The target was the HicB-like antitoxin of toxin-antitoxin system domain-containing protein from Rhodospirillales.

Target sequence: MQKTFPVVIETDEAGGYSAFFPDLPGCAGAGDTVEECYSDATQALVMHLAGMLEDGDPIPDATRLADVVVDDDVQVADLLLVTATVPGRKTRINTTLDSALLAAIDGVTTNRSAFLEDAALAELKRRNSAP

Starting minibinder sequence: DRRRRRAERAIELYREALEMTGGDESRADELIDLLERIPEFSPAIERAFDRLVGELERERRPRRGEPGDEEIRRELRRRARRLIFFLAKIAASR

Structure prediction before any mutation:
């Protein structure tokens, strides 16, 4: 799934950039440049959301960028949107596959579900890239 | 130094939260191990670390609404996990 949240990138006279997400306490990034900090914050967002899904926590609604309120003592370098793609929650499905195919799959993997998921992702990417 | 004092305070707060809620102490040991492997923090990393510690400290403070004990414990564990992840990422980037 894909989620977008505002990030506050801050700095001070000590230098460097740090990032926090108003909607996601505990999600933070850092870098020597705004670009590095943004990249680090993006990675942190992916991990934070994945952890929330793993814990069964509801993902909060994103505050609109225009509605973000930052404390007066924060020196804002940038206020930006970060989009993260997080693997969806796994859902149990029932399906039927050819038994010889399943045997062949089991012959090359110890994790049938991971194999099938990887194959489906590859096919989806192929269809999105095909003319 | 300043980083070590901040880290020790974060560990103390986390352990206090665990005692109140019966959580997993292995997270505190991971934090100590990571801090021993990480060299001097840059100013940006110190700022981010200070914010994470402050968020943990605020969540630990006593509150009215005892029905939220499990929610408080879960939130403290989540924030501690993020702190450990943050430090592990820094240690790996060396």
């Amino acid at each position: 799934m894909q989620k977008t949240f505002p990030v506050v990138i801050e700095t001070d006279e000590a230098g460097g950039y740090s990032a926090f997400f108003p909607d996601l306490p505990g999600c933070a990034g850092a870098g020597d440049t705004v670009e590095e900090c943004y990249s680090d914050a993006t990675q942190a967002l992916v991990m934070h959301l994945a952890g929330m899904l793993e814990d069964g926590d509801p993902i909060p609604d994103a505050t609109r960028l225009a509605d973000v309120v930052v404390d007066d003592d924060v020196q804002v370098a940038d206020l930006l949107l970060v989009t993260a793609t997080v693997p969806g929650r796994k859902t149990r499905i029932n399906t039927t596959l050819d038994s010889a195919l399943l045997a062949a799959i089991d012959g090359v993997t110890t994790n049938r579900s991971a194999f099938l998921e990887d194959a489906a992702l590859a096919e989806l990417k192929r269809r999105n890239s095909a003319p | 130094d300043r980083r070590r004092r901040r880290a020790e305070r974060a560990i103390e707060l986390y352990r206090e939260a665990l005692e109140m809620t019966g959580g997993d102490e292995s997270r505190a040991d991971e934090l100590i191990d990571l801090l021993e492997r990480i060299p001097e923090f840059s100013p940006a990393i110190e700022r981010a670390f200070d914010r994470l510690v402050g968020e943990l400290e605020r969540e630990r403070r006593p509150r009215r609404g005892e029905p939220g004990d499990e929610e408080i414990r879960r939130e403290l564990r989540r924030r501690a996990r993020r702190l450990i992840f943050f430090l592990a990422k820094i240690a790996a980037s060396r």

Every structure and binding outcome here came from computation rather than from measurement.

The first candidate carried I45→L and R51→P, and was predicted to be damaging. In the starting design, our initial template, binder I45 only grazed target A30, while R51 formed a salt bridge with target E10 and lay against F20. The candidate could not be placed reliably on the target. Proline removes the charge and tends to disrupt helices, so it was the likelier culprit.

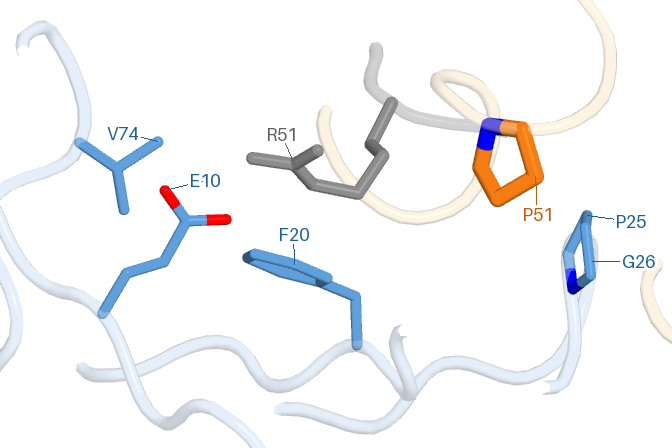
R51→P overlaid on the template's pose near target E10 and F20, with the old side chain gray, the new one orange and target residues blue. Throughout, dashed lines are the polar contacts of just the one model drawn; the text counts only contacts that most of the models share.

R51→W, E55→A and R78→K together were also predicted to be damaging. Binder E55 had hydrogen-bonded to the backbone of target G26, and R78 had paired with target D57. No dependable pose emerged. Lysine keeps a positive charge, but tryptophan cannot replace the salt bridge to target E10, and alanine has no side-chain group for hydrogen bonding.

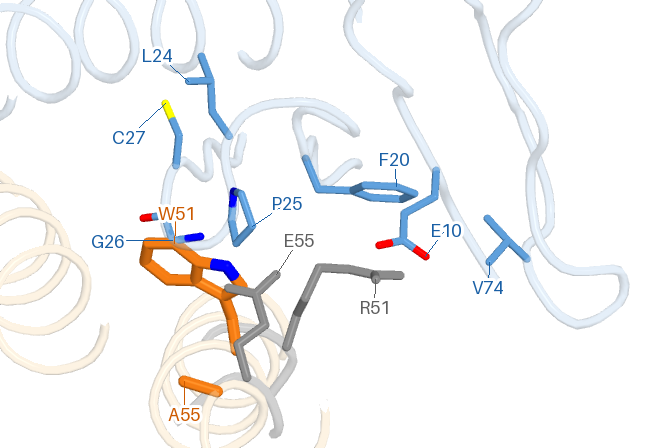
R51→W and E55→A overlaid on the template's pose near target E10, F20, P25 and G26.

For R74→A, R78→A and K89→N, the predicted effect was damaging. Both binder arginines had formed salt bridges with target D57, and K89 with target D40. The complex became uncertain, perhaps because helix 4 of the binder lost positive charge at both ends of its contact face.

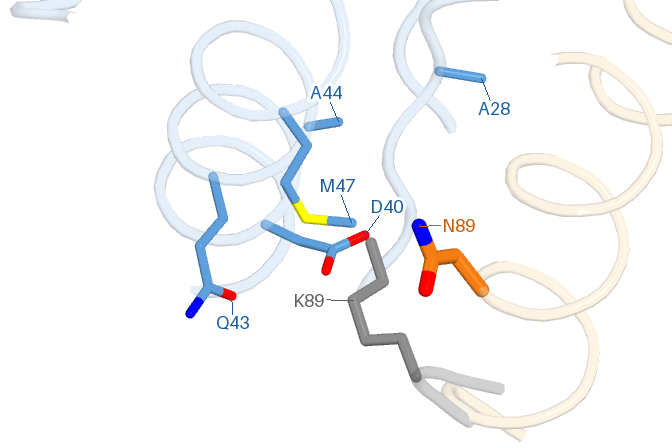
K89→N beside target D40, Q43, A44 and M47.

A candidate with A44→K and K89→E was predicted to be damaging, and gave no trustworthy pose. Binder A44 had sat against target G16 and Y17, where a long lysine may not fit. Glutamate at binder position 89 would face target D40 with a like charge, turning attraction into repulsion.

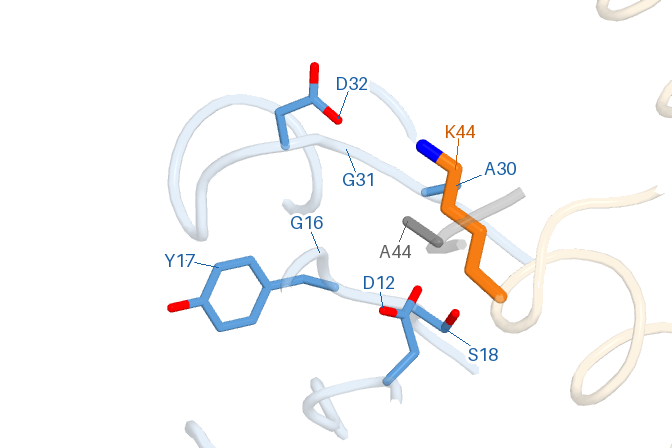
A44→K beside target G16, Y17, S18 and A30.

Next came R47→H, R51→M and R81→H, a set predicted to be damaging. Binder R47 had paired with target D12 and hydrogen-bonded to S18 and the backbone of G15 and G16. Binder R51 and R81 had paired with target E10 and D55, respectively. The binding mode was left unresolved. Histidine is shorter than arginine and mostly neutral, and methionine is nonpolar, so those charge pairs were probably lost.

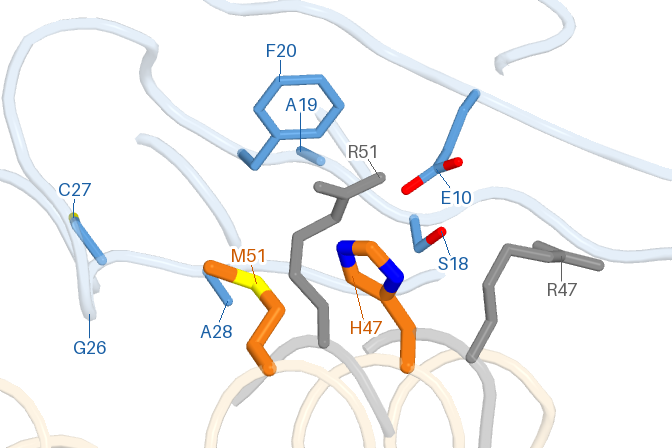
R47→H and R51→M overlaid on the template's pose near target E10, S18 and F20.

The pair A44→G and R82→D was predicted to be strongly advantageous, and became the template. Binder G44 only brushed target G15 through S18 and A30, while neighboring P43 gained contact with target G15. Binder D82 kept the arginine's contact with target G26 and a hydrogen bond to H48, but no longer leaned on that histidine or bonded to its backbone. Smaller residues may have let the helices settle closer, though neither substitution was tested alone.

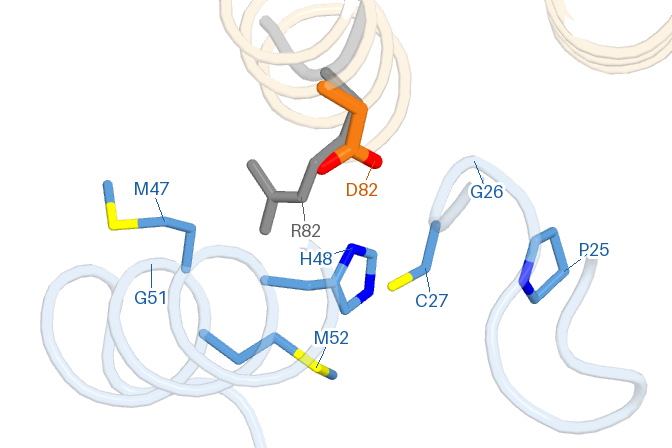
R82→D beside target G26, C27 and H48.

With R78→Q and F85→G, the prediction was advantageous, and both were carried forward. Binder R78 had touched target H48 and M52 and paired with D57; glutamine kept only the H48 contact. Binder F85 had covered target Q43, A44 and M47, whereas glycine scarcely reached M47. The lost contacts do not explain the gain, but binder K89 now rested on target A44, perhaps using the room the ring had left.

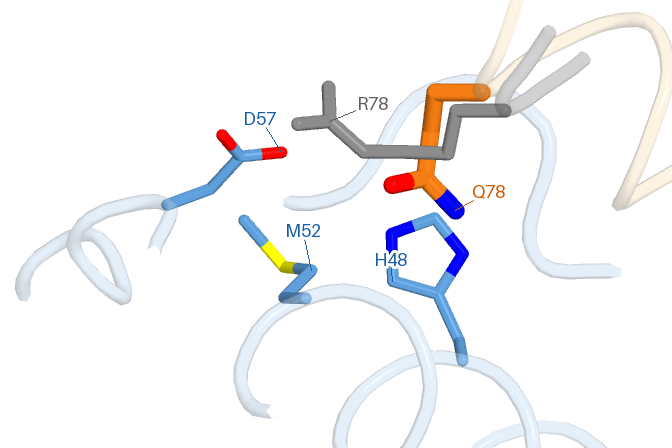
R78→Q beside target H48, M52 and D57.

L52→I, E55→D and E59→L were jointly predicted to be advantageous, giving a new template. Binder I52 lay on target G26 and A28, as leucine had. Position 55 still only skimmed target P25 and G26, and position 59 had no lasting contact before or after. Binder Q78 traded its contact with target H48 for a hydrogen bond to D57. That hinted at a small readjustment, without identifying which substitution helped.

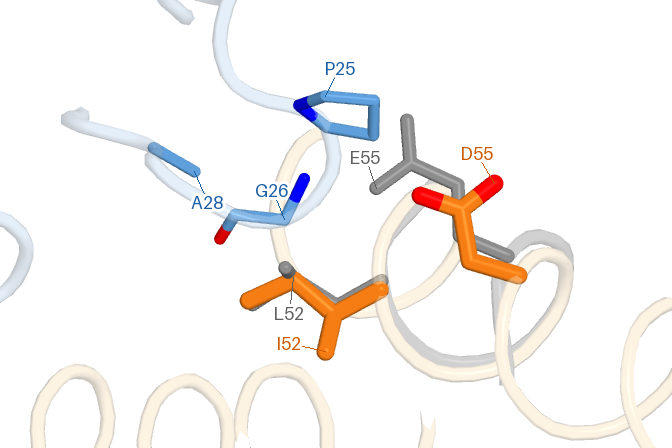
L52→I and E55→D beside target P25, G26 and A28.

The candidate with R51→V, R74→I and D82→Y was predicted to be severely damaging, and its placement was unreliable. Valine could not keep the salt bridge to target E10, and isoleucine put a hydrophobic group where arginine had met target D57. Tyrosine brought a large ring to the spot by target G26 and H48 that a short aspartate had suited.

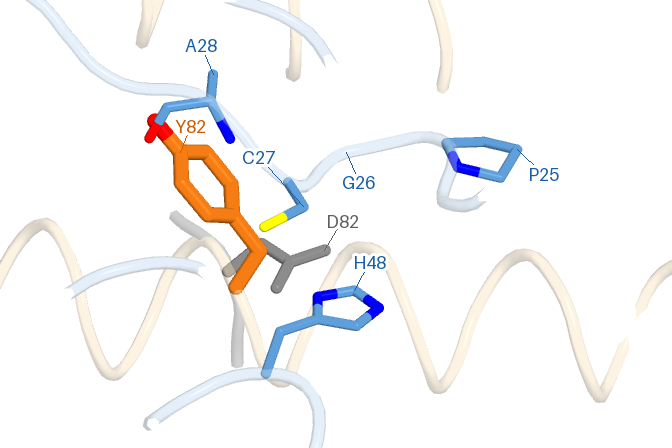
D82→Y beside target G26, C27 and H48.

R51→K with D82→N was likewise predicted to be severely damaging. No credible pose was found, although both substitutions are conservative. Lysine keeps its charge but lacks the flat guanidinium group, which may matter against target E10 and F20. Asparagine keeps aspartate's size but loses its charge, which may matter beside target H48. Either or both could have been responsible.

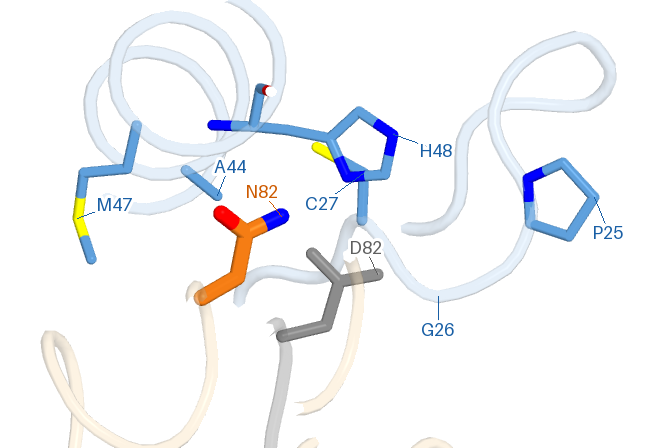
D82→N overlaid on the template's pose near target G26, C27 and H48.

Combining R79→Q, L87→V and K89→R was predicted to be very damaging. Binder R79 had rested on target P25 and hydrogen-bonded to its backbone; glutamine hardly reached it. Position 87 stayed off the interface. Binder R89 kept the salt bridge to target D40 and added a bond to the backbone of target A28. However, the pose shifted, and binder R47 lost its pairing with target D12. Losing the hold on target P25 may have allowed that movement.

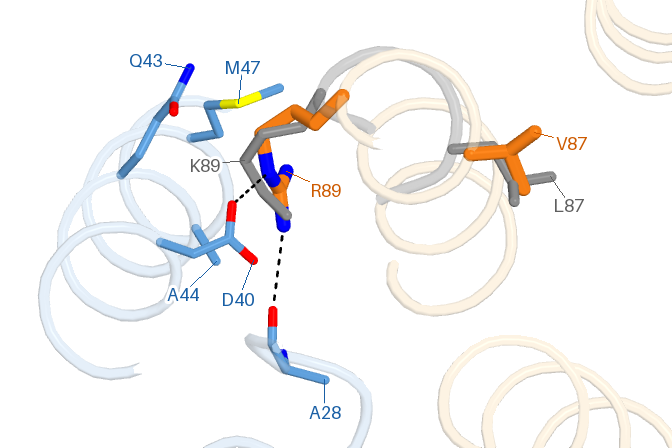
K89→R and L87→V, with target A28, D40, Q43 and A44.

P43→T, G44→T and R79→W made another candidate predicted to be very damaging. Binder T43 gave up proline's close fit against target A14 and G15, T44 pressed on target G16, Y17 and S18, and W79 made no lasting contact. The binder moved, and its R47 gained a salt bridge to target E10 but lost its hydrogen bonds to G15, G16 and S18. The branched threonine at position 44 may have wedged the helix away from that loop.

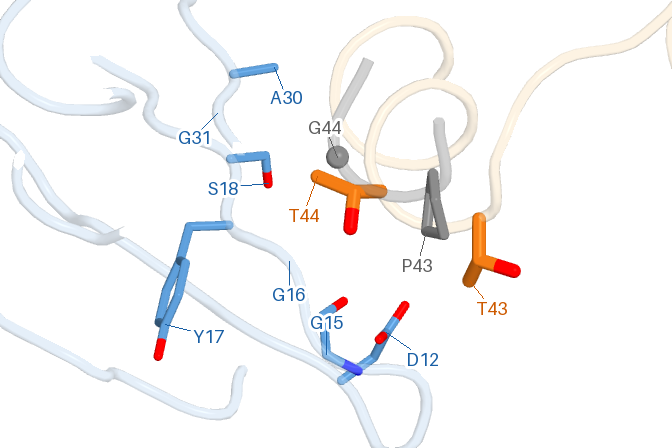
G44→T and P43→T beside target D12, G15, G16, Y17 and S18.

For G44→Q, D55→L and R81→L, the predicted result was heavily damaging, with no convincing pose. Glutamine again added bulk where the binder passed close to target G16 and Y17. Binder D55 had made only glancing contact, but binder R81 had lain on target G51 and formed a salt bridge with target D55, which leucine cannot do.

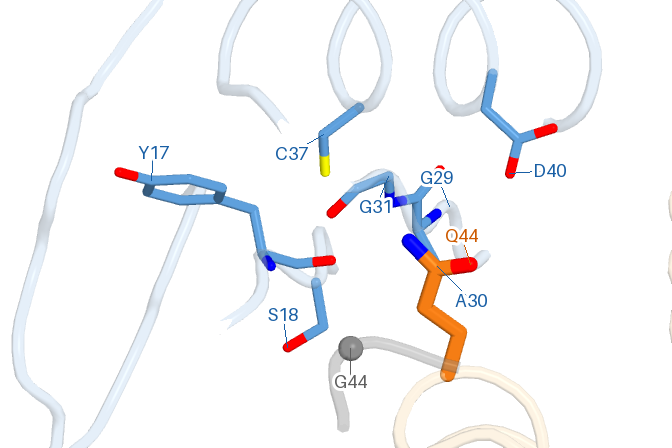
G44→Q overlaid on the template's pose near target Y17, S18 and A30.

R77→Y together with R79→N was predicted to be severely damaging, and left the binder's position in doubt. Binder R77 had only skirted target D55 and D57, though its charge may have complemented them. Asparagine at position 79 was probably too short to reach the backbone of target P25.

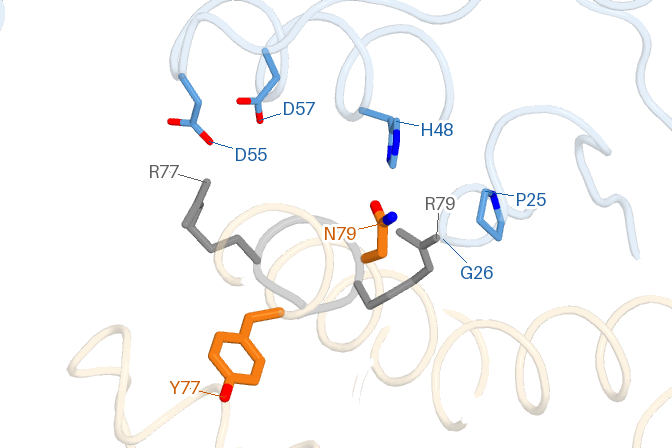
R79→N and R77→Y, with target P25, G26, D55 and D57.

The substitutions R79→E and G85→W were predicted to be severely damaging as well, and no pose was well supported. A charged glutamate cannot donate the hydrogen bond that arginine gave to the backbone of target P25. Tryptophan put a large ring back beside target M47, where the template might no longer have had room.

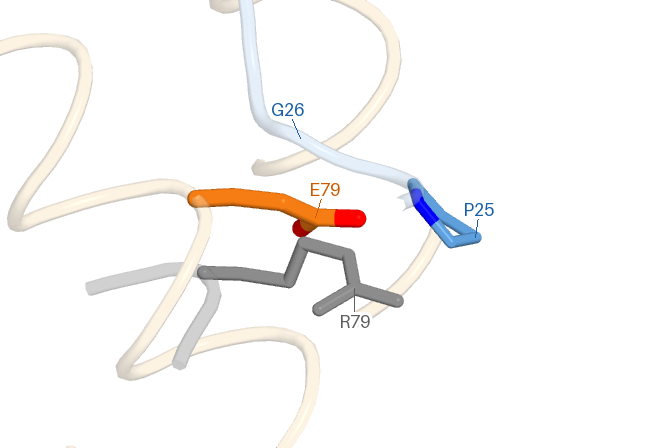
R79→E overlaid on the template's pose near target P25 and G26.

A candidate with R47→S and R79→K was predicted to be very damaging. Binder K79 preserved the backbone hydrogen bond to target P25, though it no longer rested on that residue. Binder S47 only hydrogen-bonded to target D12, losing the salt bridge, the bonds to G15, G16 and S18, and the packing along E10 and T11. Binder Q78 also let go of target D57. The loss of the arginine network at position 47 was the likeliest cause.

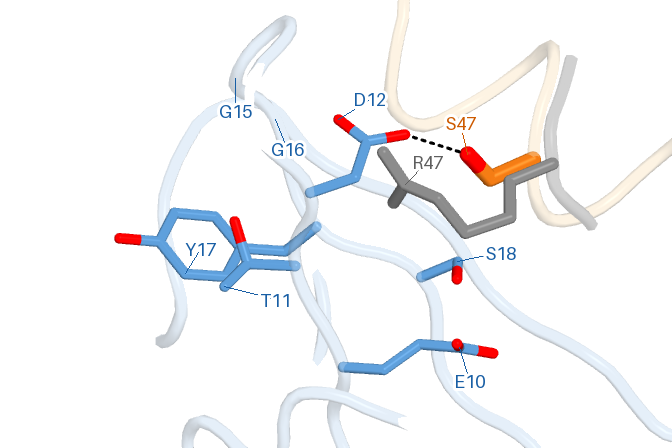
R47→S beside target E10, D12, G15, G16 and S18.

The binder substitutions D1→S, A28→L and K89→R were predicted to be advantageous, and all entered the template. Positions 1 and 28 had no lasting target contact before or after. Binder R89 kept the salt bridge to target D40 and the contacts with Q43 and A44, left M47, and added a hydrogen bond to the backbone of target A28. Arginine's branched tip can serve several partners at once, which may explain the gain, although the distant substitutions could have contributed. K89→R had also appeared in the damaging candidate with R79→Q and L87→V, which suggested that those companions caused that setback.

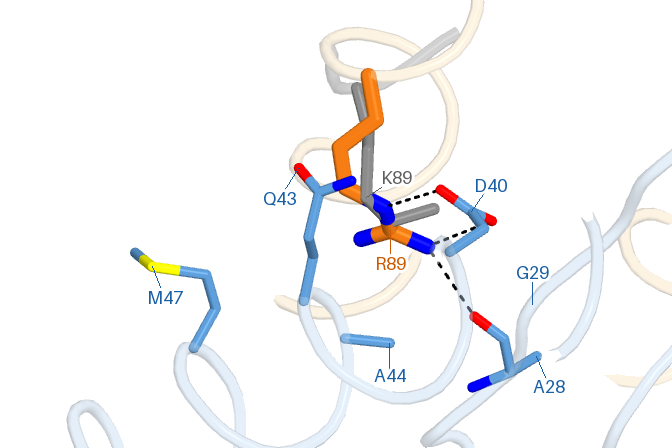
K89→R beside target A28, D40, Q43 and A44.

I45→E with I84→V was predicted to be tolerated, with essentially no change, so the template stayed. Binder E45 rested on target A30, which isoleucine had only grazed, and position 84 remained off the interface. Binder D55 gained a hydrogen bond to the backbone of target G26, while binder F86 lost contact with target G29. Such gains and losses may have offset each other.

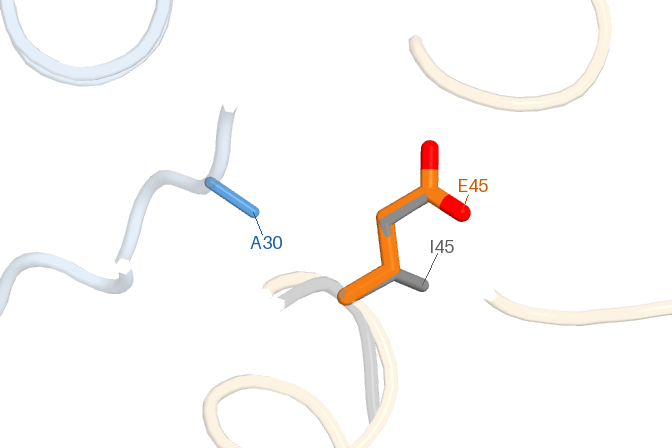
I45→E beside target A30, in the candidate that also carried I84→V.

Pairing I45→E with S93→A was also predicted to be tolerated, and the template was again retained. Position 93 made no lasting contact with either side chain. Binder E45 again met target A30, with the same gain at target G26 and loss at G29. Position 45 therefore seemed not to require a hydrophobic residue.

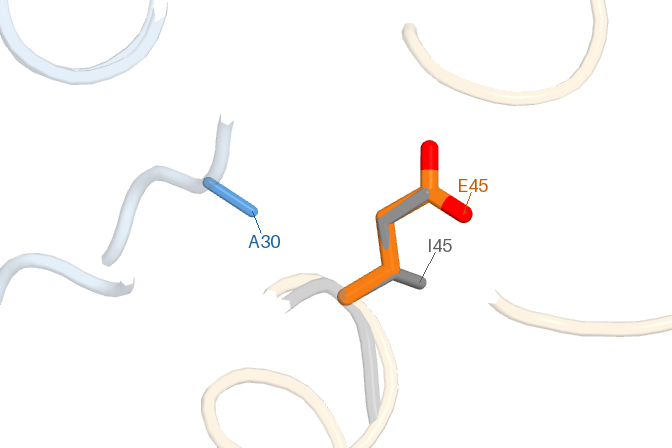
I45→E beside target A30, in the candidate that also carried S93→A.

The best design overall carried D1→S, A28→L, A44→G, L52→I, E55→D, E59→L, R78→Q, R82→D, F85→G and K89→R. It was predicted to bind far better than the start, with a confidently modelled interface.

Final minibinder sequence: SRRRRRAERAIELYREALEMTGGDESRLDELIDLLERIPEFSPGIERAFDRIVGDLERLRRPRRGEPGDEEIRRELRQRARDLIGFLARIAASR

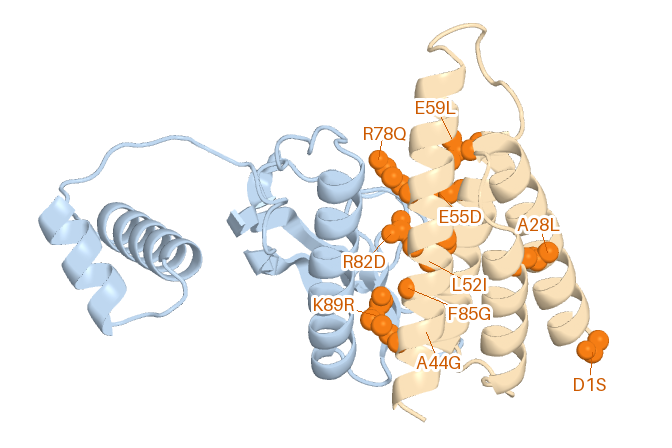
The final complex, with the target pale blue, the binder pale orange and the side chains that differ from the start as orange spheres.

The predictions favored a binder that met this target's acidic residues and exposed backbone with long, positive side chains. On binder helix 3, that meant R47 at target D12 and the G15 to S18 stretch, and R51 at target E10 and F20. On helix 4, it meant R79 at the backbone of target P25, R81 at target D55, R74 at target D57, and arginine or lysine at position 89 for target D40, with arginine also reaching the backbone of target A28.

Between these anchors, the predictions favored compact residues: glycine at binder positions 44 and 85, aspartate at 82 beside target H48, and a neutral glutamine at 78 near target D57. Nonpolar contact came from binder P43 on target A14 and G15, I52 on target A28, and F86 on target G29 and A30.

The predictions disfavored bulk at binder positions 44, 82 and 85, an acid facing target D40, and replacement of R47, R51 or R79, even by lysine at the latter two. Because every candidate combined substitutions, these preferences remained inferences from recurring patterns.